Interviewer: Which surface of the target, a Clostridium DUF5085 domain-containing protein, does this 79-residue minibinder cover?

The target is: MKIKNKSLELNNLLAIEQVCKKDEVVKLMAELKKFIIDNDLYPTGPVVYQILDEGQESRNTYKVYIPINASVKLSSDSQLEFINRISLESSLSCRVVDEEDLEMSKELLKLCAEQSDKRLIEPFYYVYLDGYGDPIFDIFSEIQD

The starting binder is: QKRRSFRRFFVLRLTDSNGRKRILFVDKLDEDDDGDRPDMIVRIIDLDEGKMREFLFYRDSDDDPLDFDLDIEEFDLDN

The two are predicted to dock like this:
């Protein structure tokens, strides 16, 4: 397993934020993908999400992002948000091949940063990679100087 | 040649979103004495599965102190 200091750069993102259970996040991803296709847009990169707040009964606030091929204008009553850019110039990252290892891997990244007297900025970004079965994650956390 | 290494050792407890519990034993080594030793050793006990994973942290690049290569080994605790 490799831990790397690298950037995360994403442009022209559609985002949706919702309180839901972990097993409902994939449905949220699918809803956002359907909106993209239905509006003659296409993704330019992987799905990304964050866990913004941990709630009761395993219901958390998730924010899901998909980079797309163009800027969009959304109505004022839309549930979606358009974000011009997400840019982490310096972040710690690793690849997680089992979802059950996500929390452990986040802790390993924190320990690694601490070894160099650095702190990580939460919440983490989770790059969701579809491996034709089980998901693979690239996790990122911005390094605080 | 014998040298006393200064170490920082501590224990962390993790519970994930599914309620899975793990204990982390962290051993921060005093530094790379001979270039052959890891900078840190983390042993992770999975209480629900009775398994331990050992992570050996090696610097992966001379130019970036935050890059690490982790050697991972898994053990059954009932043996």
């Amino acid at each position: 397993m490799k831990i790397k200091n690298k950037s995360l750069e994403l442009n022209n993102l559609l985002a949706i934020e919702q309180v839901c259970k972990k097993d409902e996040v994939v449905k949220l991803m699918a809803e956002l993908k359907k909106f993209i296709i239905d509006n003659d847009l296409y993704p330019t990169g992987p799905v990304v999400y964050q866990i913004l707040d941990e709630g009761q009964e395993s219901r958390n606030t998730y924010k899901v992002y998909i980079p797309i091929n163009a800027s969009v204008k959304l109505s004022s009553d839309s549930q979606l948000e358009f974000i011009n850019r997400i840019s982490l110039e310096s972040s710690l990252s690793c690849r997680v091949v089992d979802e059950e290892d996500l929390e452990m891997s986040k802790e390993l990244l924190k320990l690694c940063a601490e070894q160099s007297d650095k702190r990580l900025i939460e919440p983490f970004y989770y790059v969701y990679l579809d491996g034709y079965g089980d998901p693979i994650f690239d996790i990122f956390s911005e390094i605080q100087d | 040649q014998k040298r006393r290494s200064f170490r920082r050792f501590f224990v962390l407890r993790l519970t994930d979103s599914n309620g899975r519990k793990r204990i982390l034993f962290v051993d921060k080594l005093d530094e790379d004495d001979d270039g052959d030793r890891p900078d840190m050793i983390v042993r992770i006990i999975d209480l629900d599965e009775g398994k331990m994973r050992e992570f050996l942290f090696y610097r992966d690049s001379d130019d970036d102190p935050l890059d690490f290569d982790l050697d991972i080994e898994e053990f059954d605790l009932d043996n």

Designer: Its strands cover a target helix, with hydrophobic M104, L108 and L111 between acidic E100, D101 and E114. Its fifth strand also pairs with the target's N-terminal strand. All structures and binding changes here come from computation, not measurement. Each mutant is compared with the parent, the best binder so far.

Interviewer: What does D27E+K28S+L70V do?

Designer: D27 has no steady contact, K28 forms a salt bridge with target E114, and L70 rests against target M1 and I3. The mutant ranks lower. V70 keeps those contacts, while S28 hydrogen-bonds to target Q115 instead, so the lost charge pair may be responsible.

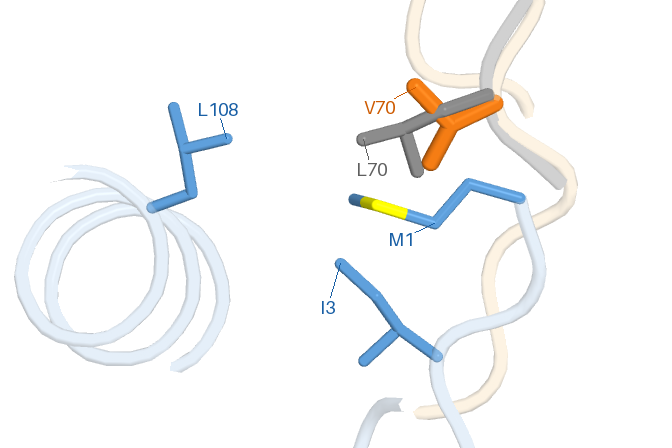
L70V beside target M1, I3 and L108, with the old side chain gray, the new orange and target residues blue. Dashes in these pictures mark polar contacts in a single prediction; the discussion ignores those that don't recur across predictions.

Interviewer: And N18K+L24I+L70M?

Designer: N18 and L24 graze target K22 and E107, while L70 pairs with target M1's backbone. The combination is predicted to be very damaging. No reliable bound arrangement emerges, so contacts cannot explain why.

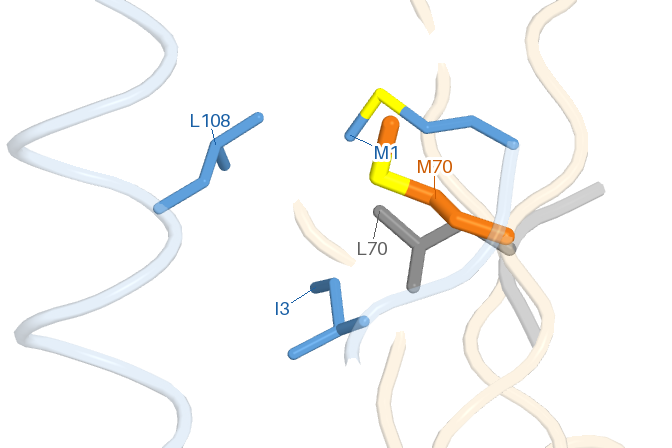
L70M with target M1, I3 and L108.

Interviewer: What about K28Y+L29H?

Designer: Second-strand K28 pairs with target E114, and loop residue L29 brushes target Q115. This is expected to reduce affinity sharply. Y28 hydrogen-bonds to E114 and leans on Q115, while H29 stays marginal. A neutral hydrogen bond may be a poor substitute for the salt bridge.

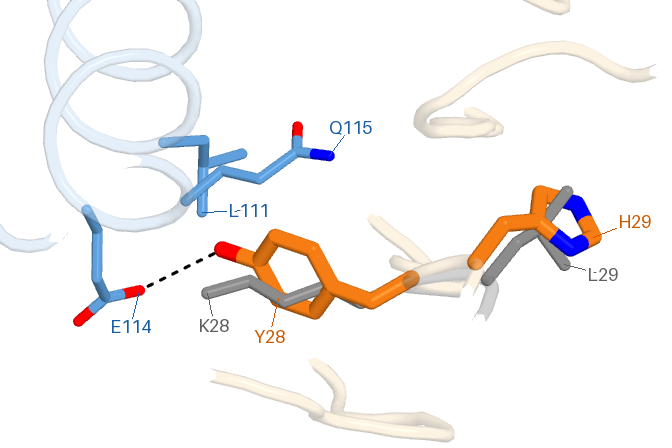
K28Y+L29H near target L111, E114 and Q115.

Interviewer: How does D64N+F68M fare?

Designer: Loop residue D64 hydrogen-bonds to target N5. Fifth-strand F68 pairs with target I3's backbone and touches target C112 and Q115. The pair is predicted to boost binding and becomes the parent. Both hydrogen bonds persist, M68 still meets C112, and binder L66 gains target L92. Flexible methionine may fit more easily, but neither mutation is tested alone.

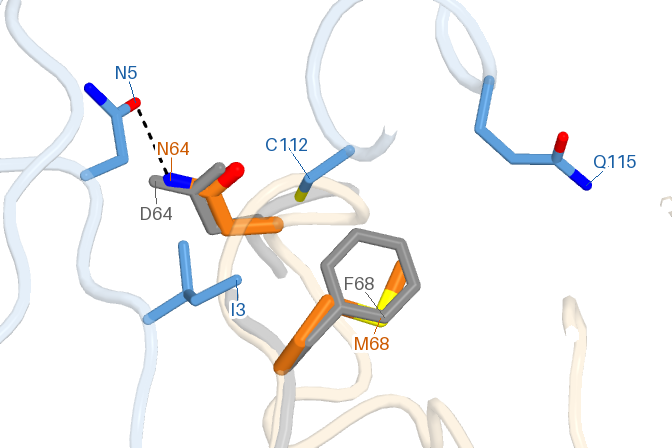
D64N+F68M with target I3, N5, C112 and Q115.

Interviewer: And Q1Y+F6N+F55W?

Designer: Q1 and F6 lack steady contacts, whereas fourth-strand F55 covers target M104 and L108. The mutant ranks far lower and yields no dependable complex. Tryptophan might crowd the helix, though the loop mutations could also matter.

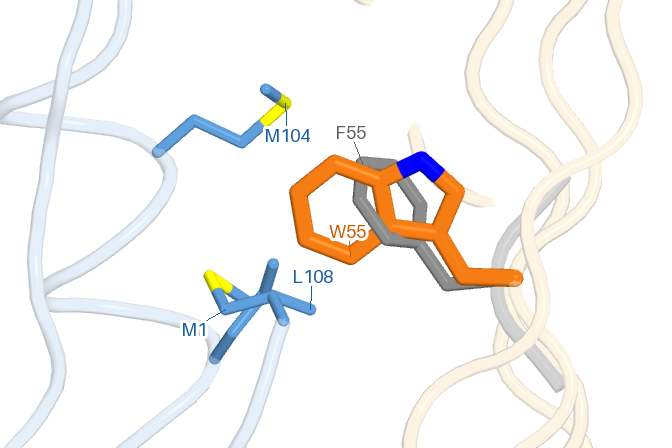
F55W beside target M1, M104 and L108.

Interviewer: What happens with K28T+D39V?

Designer: K28 reaches target E114 and Q115, and third-strand D39 hydrogen-bonds to Q115 through its backbone. This is predicted to diminish binding. T28 now touches target L111, and V39 lies against Q115. Binder R8 takes over E114, but binder R20 and R22 lose their salt bridges to target E100 and D101, plausibly outweighing that gain.

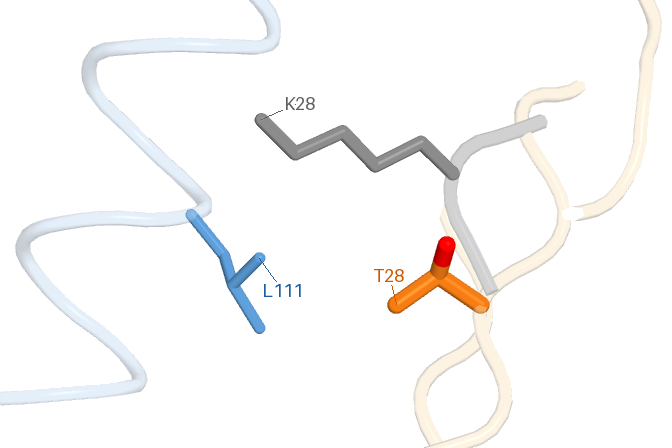
K28T near target L111, with the old binder superimposed on the new pose.

Interviewer: And M52I+M68F?

Designer: M52 has no steady partner, while M68 meets target I3 and C112. The mutant is expected to reduce affinity greatly. F68 keeps both contacts, but binder D16, L24 and K28 lose contacts along the target helix, perhaps reflecting a shifted sheet.

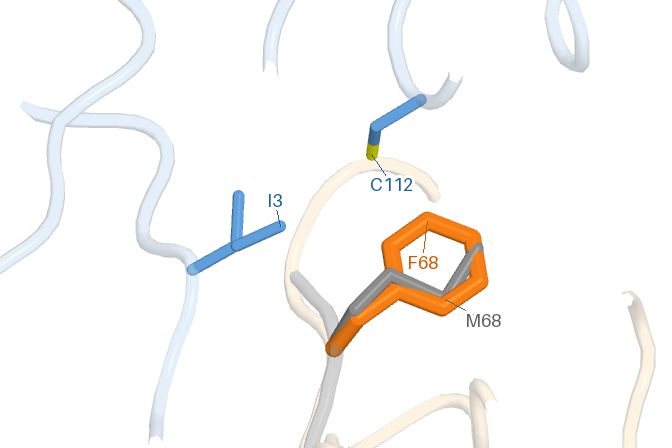
M68F with target I3 and C112.

Interviewer: What about N18K+M68F?

Designer: Loop residue N18 skims target K22, and M68 sits against target C112. This ranks far lower. K18 finds no steady partner, F68 keeps its predecessor's contacts, and binder L66 leaves target L92. Lysine might be repelled by K22, but its share of the loss is unclear.

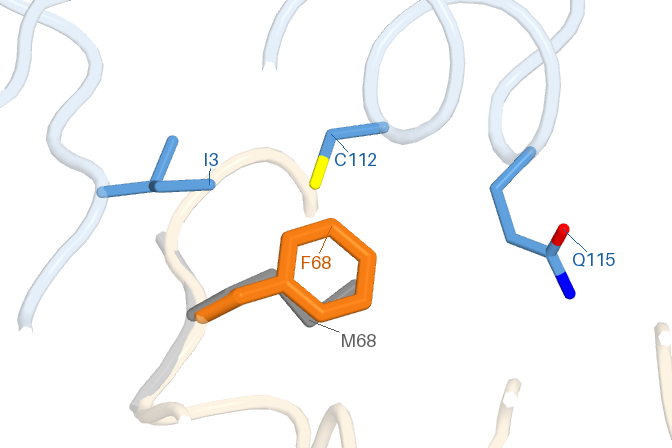
M68F beside target I3, C112 and Q115.

Interviewer: And Q1N+K28S+M68F?

Designer: Q1 has no steady contact, K28 bridges to target E114, and M68 touches target C112. The set is predicted to be highly damaging. S28 moves onto target L111, and binder R20 and R22 lose bonds to target E100. Binder R8 again picks up E114, apparently without compensating.

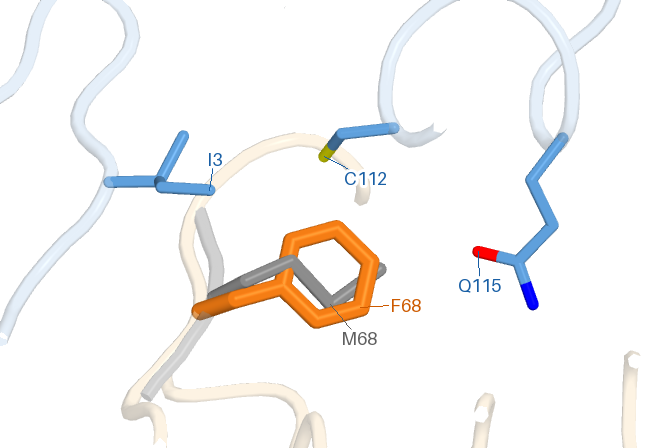
M68F near target I3, C112 and Q115.

Interviewer: What does D39V+I44V+I72E do?

Designer: In the third strand, D39's backbone bonds to target Q115 and I44 touches target M104. Fifth-strand I72 grazes target M1. The trio is expected to enhance affinity and becomes the parent. Both valines preserve the old contacts, while E72 has no steady partner. Valine suits strands better than aspartate, which may steady the sheet, but the contacts do not explain the gain.

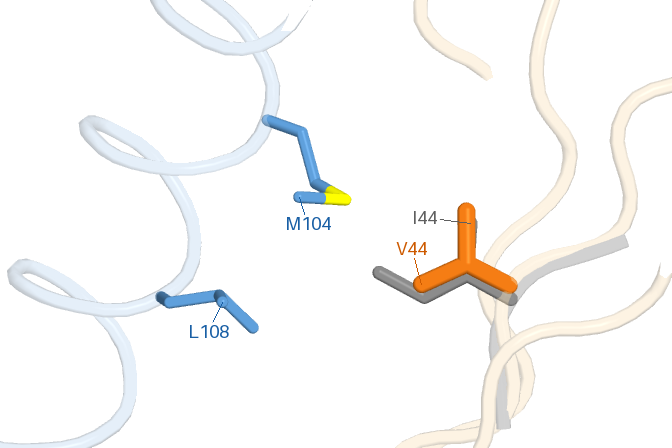
I44V with target M104 and L108.

Interviewer: How about F10R+M68F on that parent?

Designer: First-strand F10 rests on target L111, and M68 on target C112. The pair is predicted to be tolerated, with little change. R10 forms a salt bridge with target E114, and F68 spreads across target I3, C112 and Q115. Either the bridge offsets a cost, or this parent accommodates phenylalanine better. Neither mutation is kept.

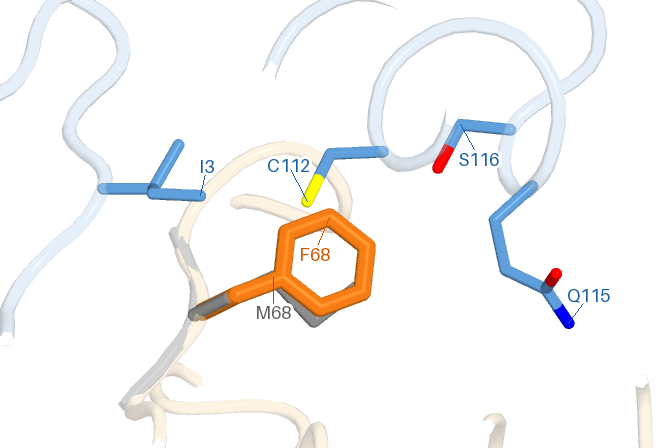
M68F among target I3, C112, Q115 and S116.

Interviewer: And N18K+M68F+L70V?

Designer: N18 now hydrogen-bonds to target K22, while M68 and L70 pair with target I3 and M1. The mutant ranks about level, so the parent stays. K18 loses its bond, but strand pairing survives and binder F57 gains target I3 and C112. Any cost of N18K or M68F therefore seems to depend on context.

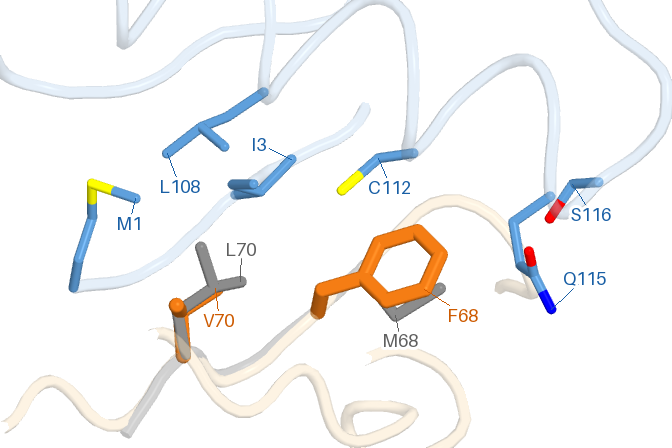
M68F+L70V with target M1, I3, L108, C112, Q115 and S116.

Interviewer: What about V42Y+F55I+L70V?

Designer: V42 touches target L108, F55 spans target M104 and L108, and L70 meets target M1 and I3. This is predicted to diminish binding severely. Y42 shifts to target L111 and I55 loses M104, while V70 holds its contacts. Redistributing bulk over the helix probably spoils the hydrophobic fit.

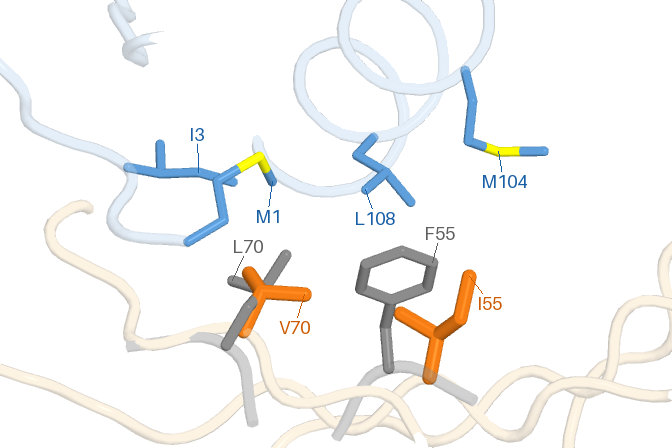
F55I+L70V beside target M1, I3, M104 and L108.

Interviewer: And M40L+L70V?

Designer: Third-strand M40 lies against target L111, and L70 against target M1 and I3. Predicted binding is essentially unchanged, and the parent stays. Both replacements keep those contacts, probably because they remain hydrophobic and backbone pairing does not require leucine.

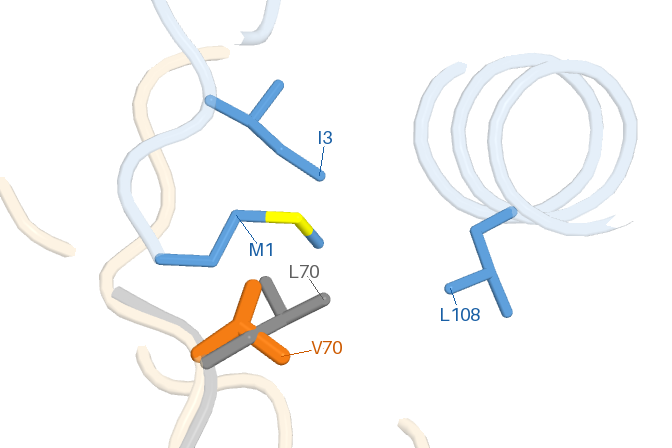
L70V near target M1, I3 and L108.

Interviewer: How does M40L+D62T compare?

Designer: M40 touches target L111, while loop residue D62 has no steady partner. The mutant ranks far lower. L40 keeps L111 and adds target Q115, T62 stays unengaged, and binder D60 loses its bridge to target K2. Since M40L appears tolerable alongside L70V, an altered loop is a possible cause.

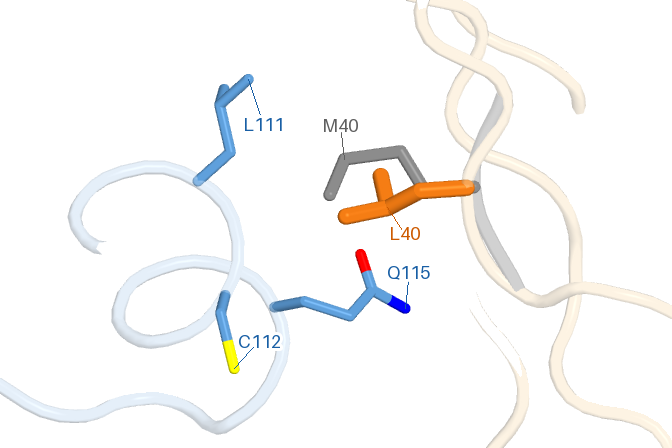
M40L with target L111, C112 and Q115.

Interviewer: And L24I+E49P?

Designer: Second-strand L24 contacts target E107, and loop residue E49 sits near the like-charged target E100. The pair is expected to reduce affinity. I24 keeps its contact and P49 removes the repulsion, but binder F10, D16 and S17 lose their partners. Proline's rigidity or isoleucine's branching may distort the sheet.

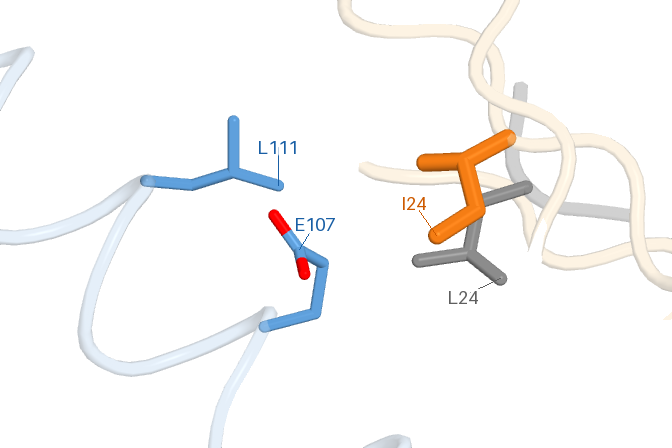
L24I beside target E107 and L111.

Interviewer: Which design ranks highest overall?

Designer: The one carrying D39V+I44V+D64N+F68M+I72E. It ranks far higher than the start, with a confidently predicted interface.

Its sequence is: QKRRSFRRFFVLRLTDSNGRKRILFVDKLDEDDDGDRPVMIVRVIDLDEGKMREFLFYRDSDDNPLDMDLDEEEFDLDN

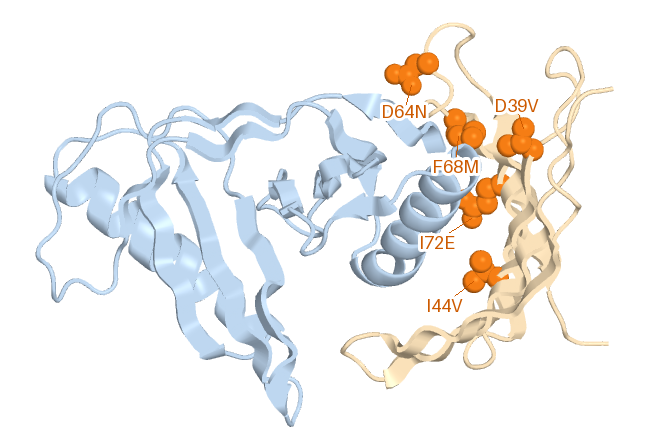
The final complex, with the target pale blue, the binder pale orange and mutated side chains as orange spheres.

Interviewer: What does this target want from a binder?

Designer: The predictions favor a hydrophobic center, with binder M40, V42, V44, F55 and F57 covering target M104, L108 and L111. Around it they favor complementary charges: binder R20, R22, R53 and K28 facing target E100, D101 and E114, and binder D60 and D69 facing target K2. Binder positions 68 and 70 supply backbone pairing with the target's first strand and suit hydrophobic side chains. Methionine is the safer choice at 68, although phenylalanine is sometimes tolerated, and either leucine or valine can serve at 70.

They disfavor mutants that replace binder K28, resize V42 or F55, or carry L24I, E49P or D62T. Because every mutation comes with others, these preferences remain inferences from combinations.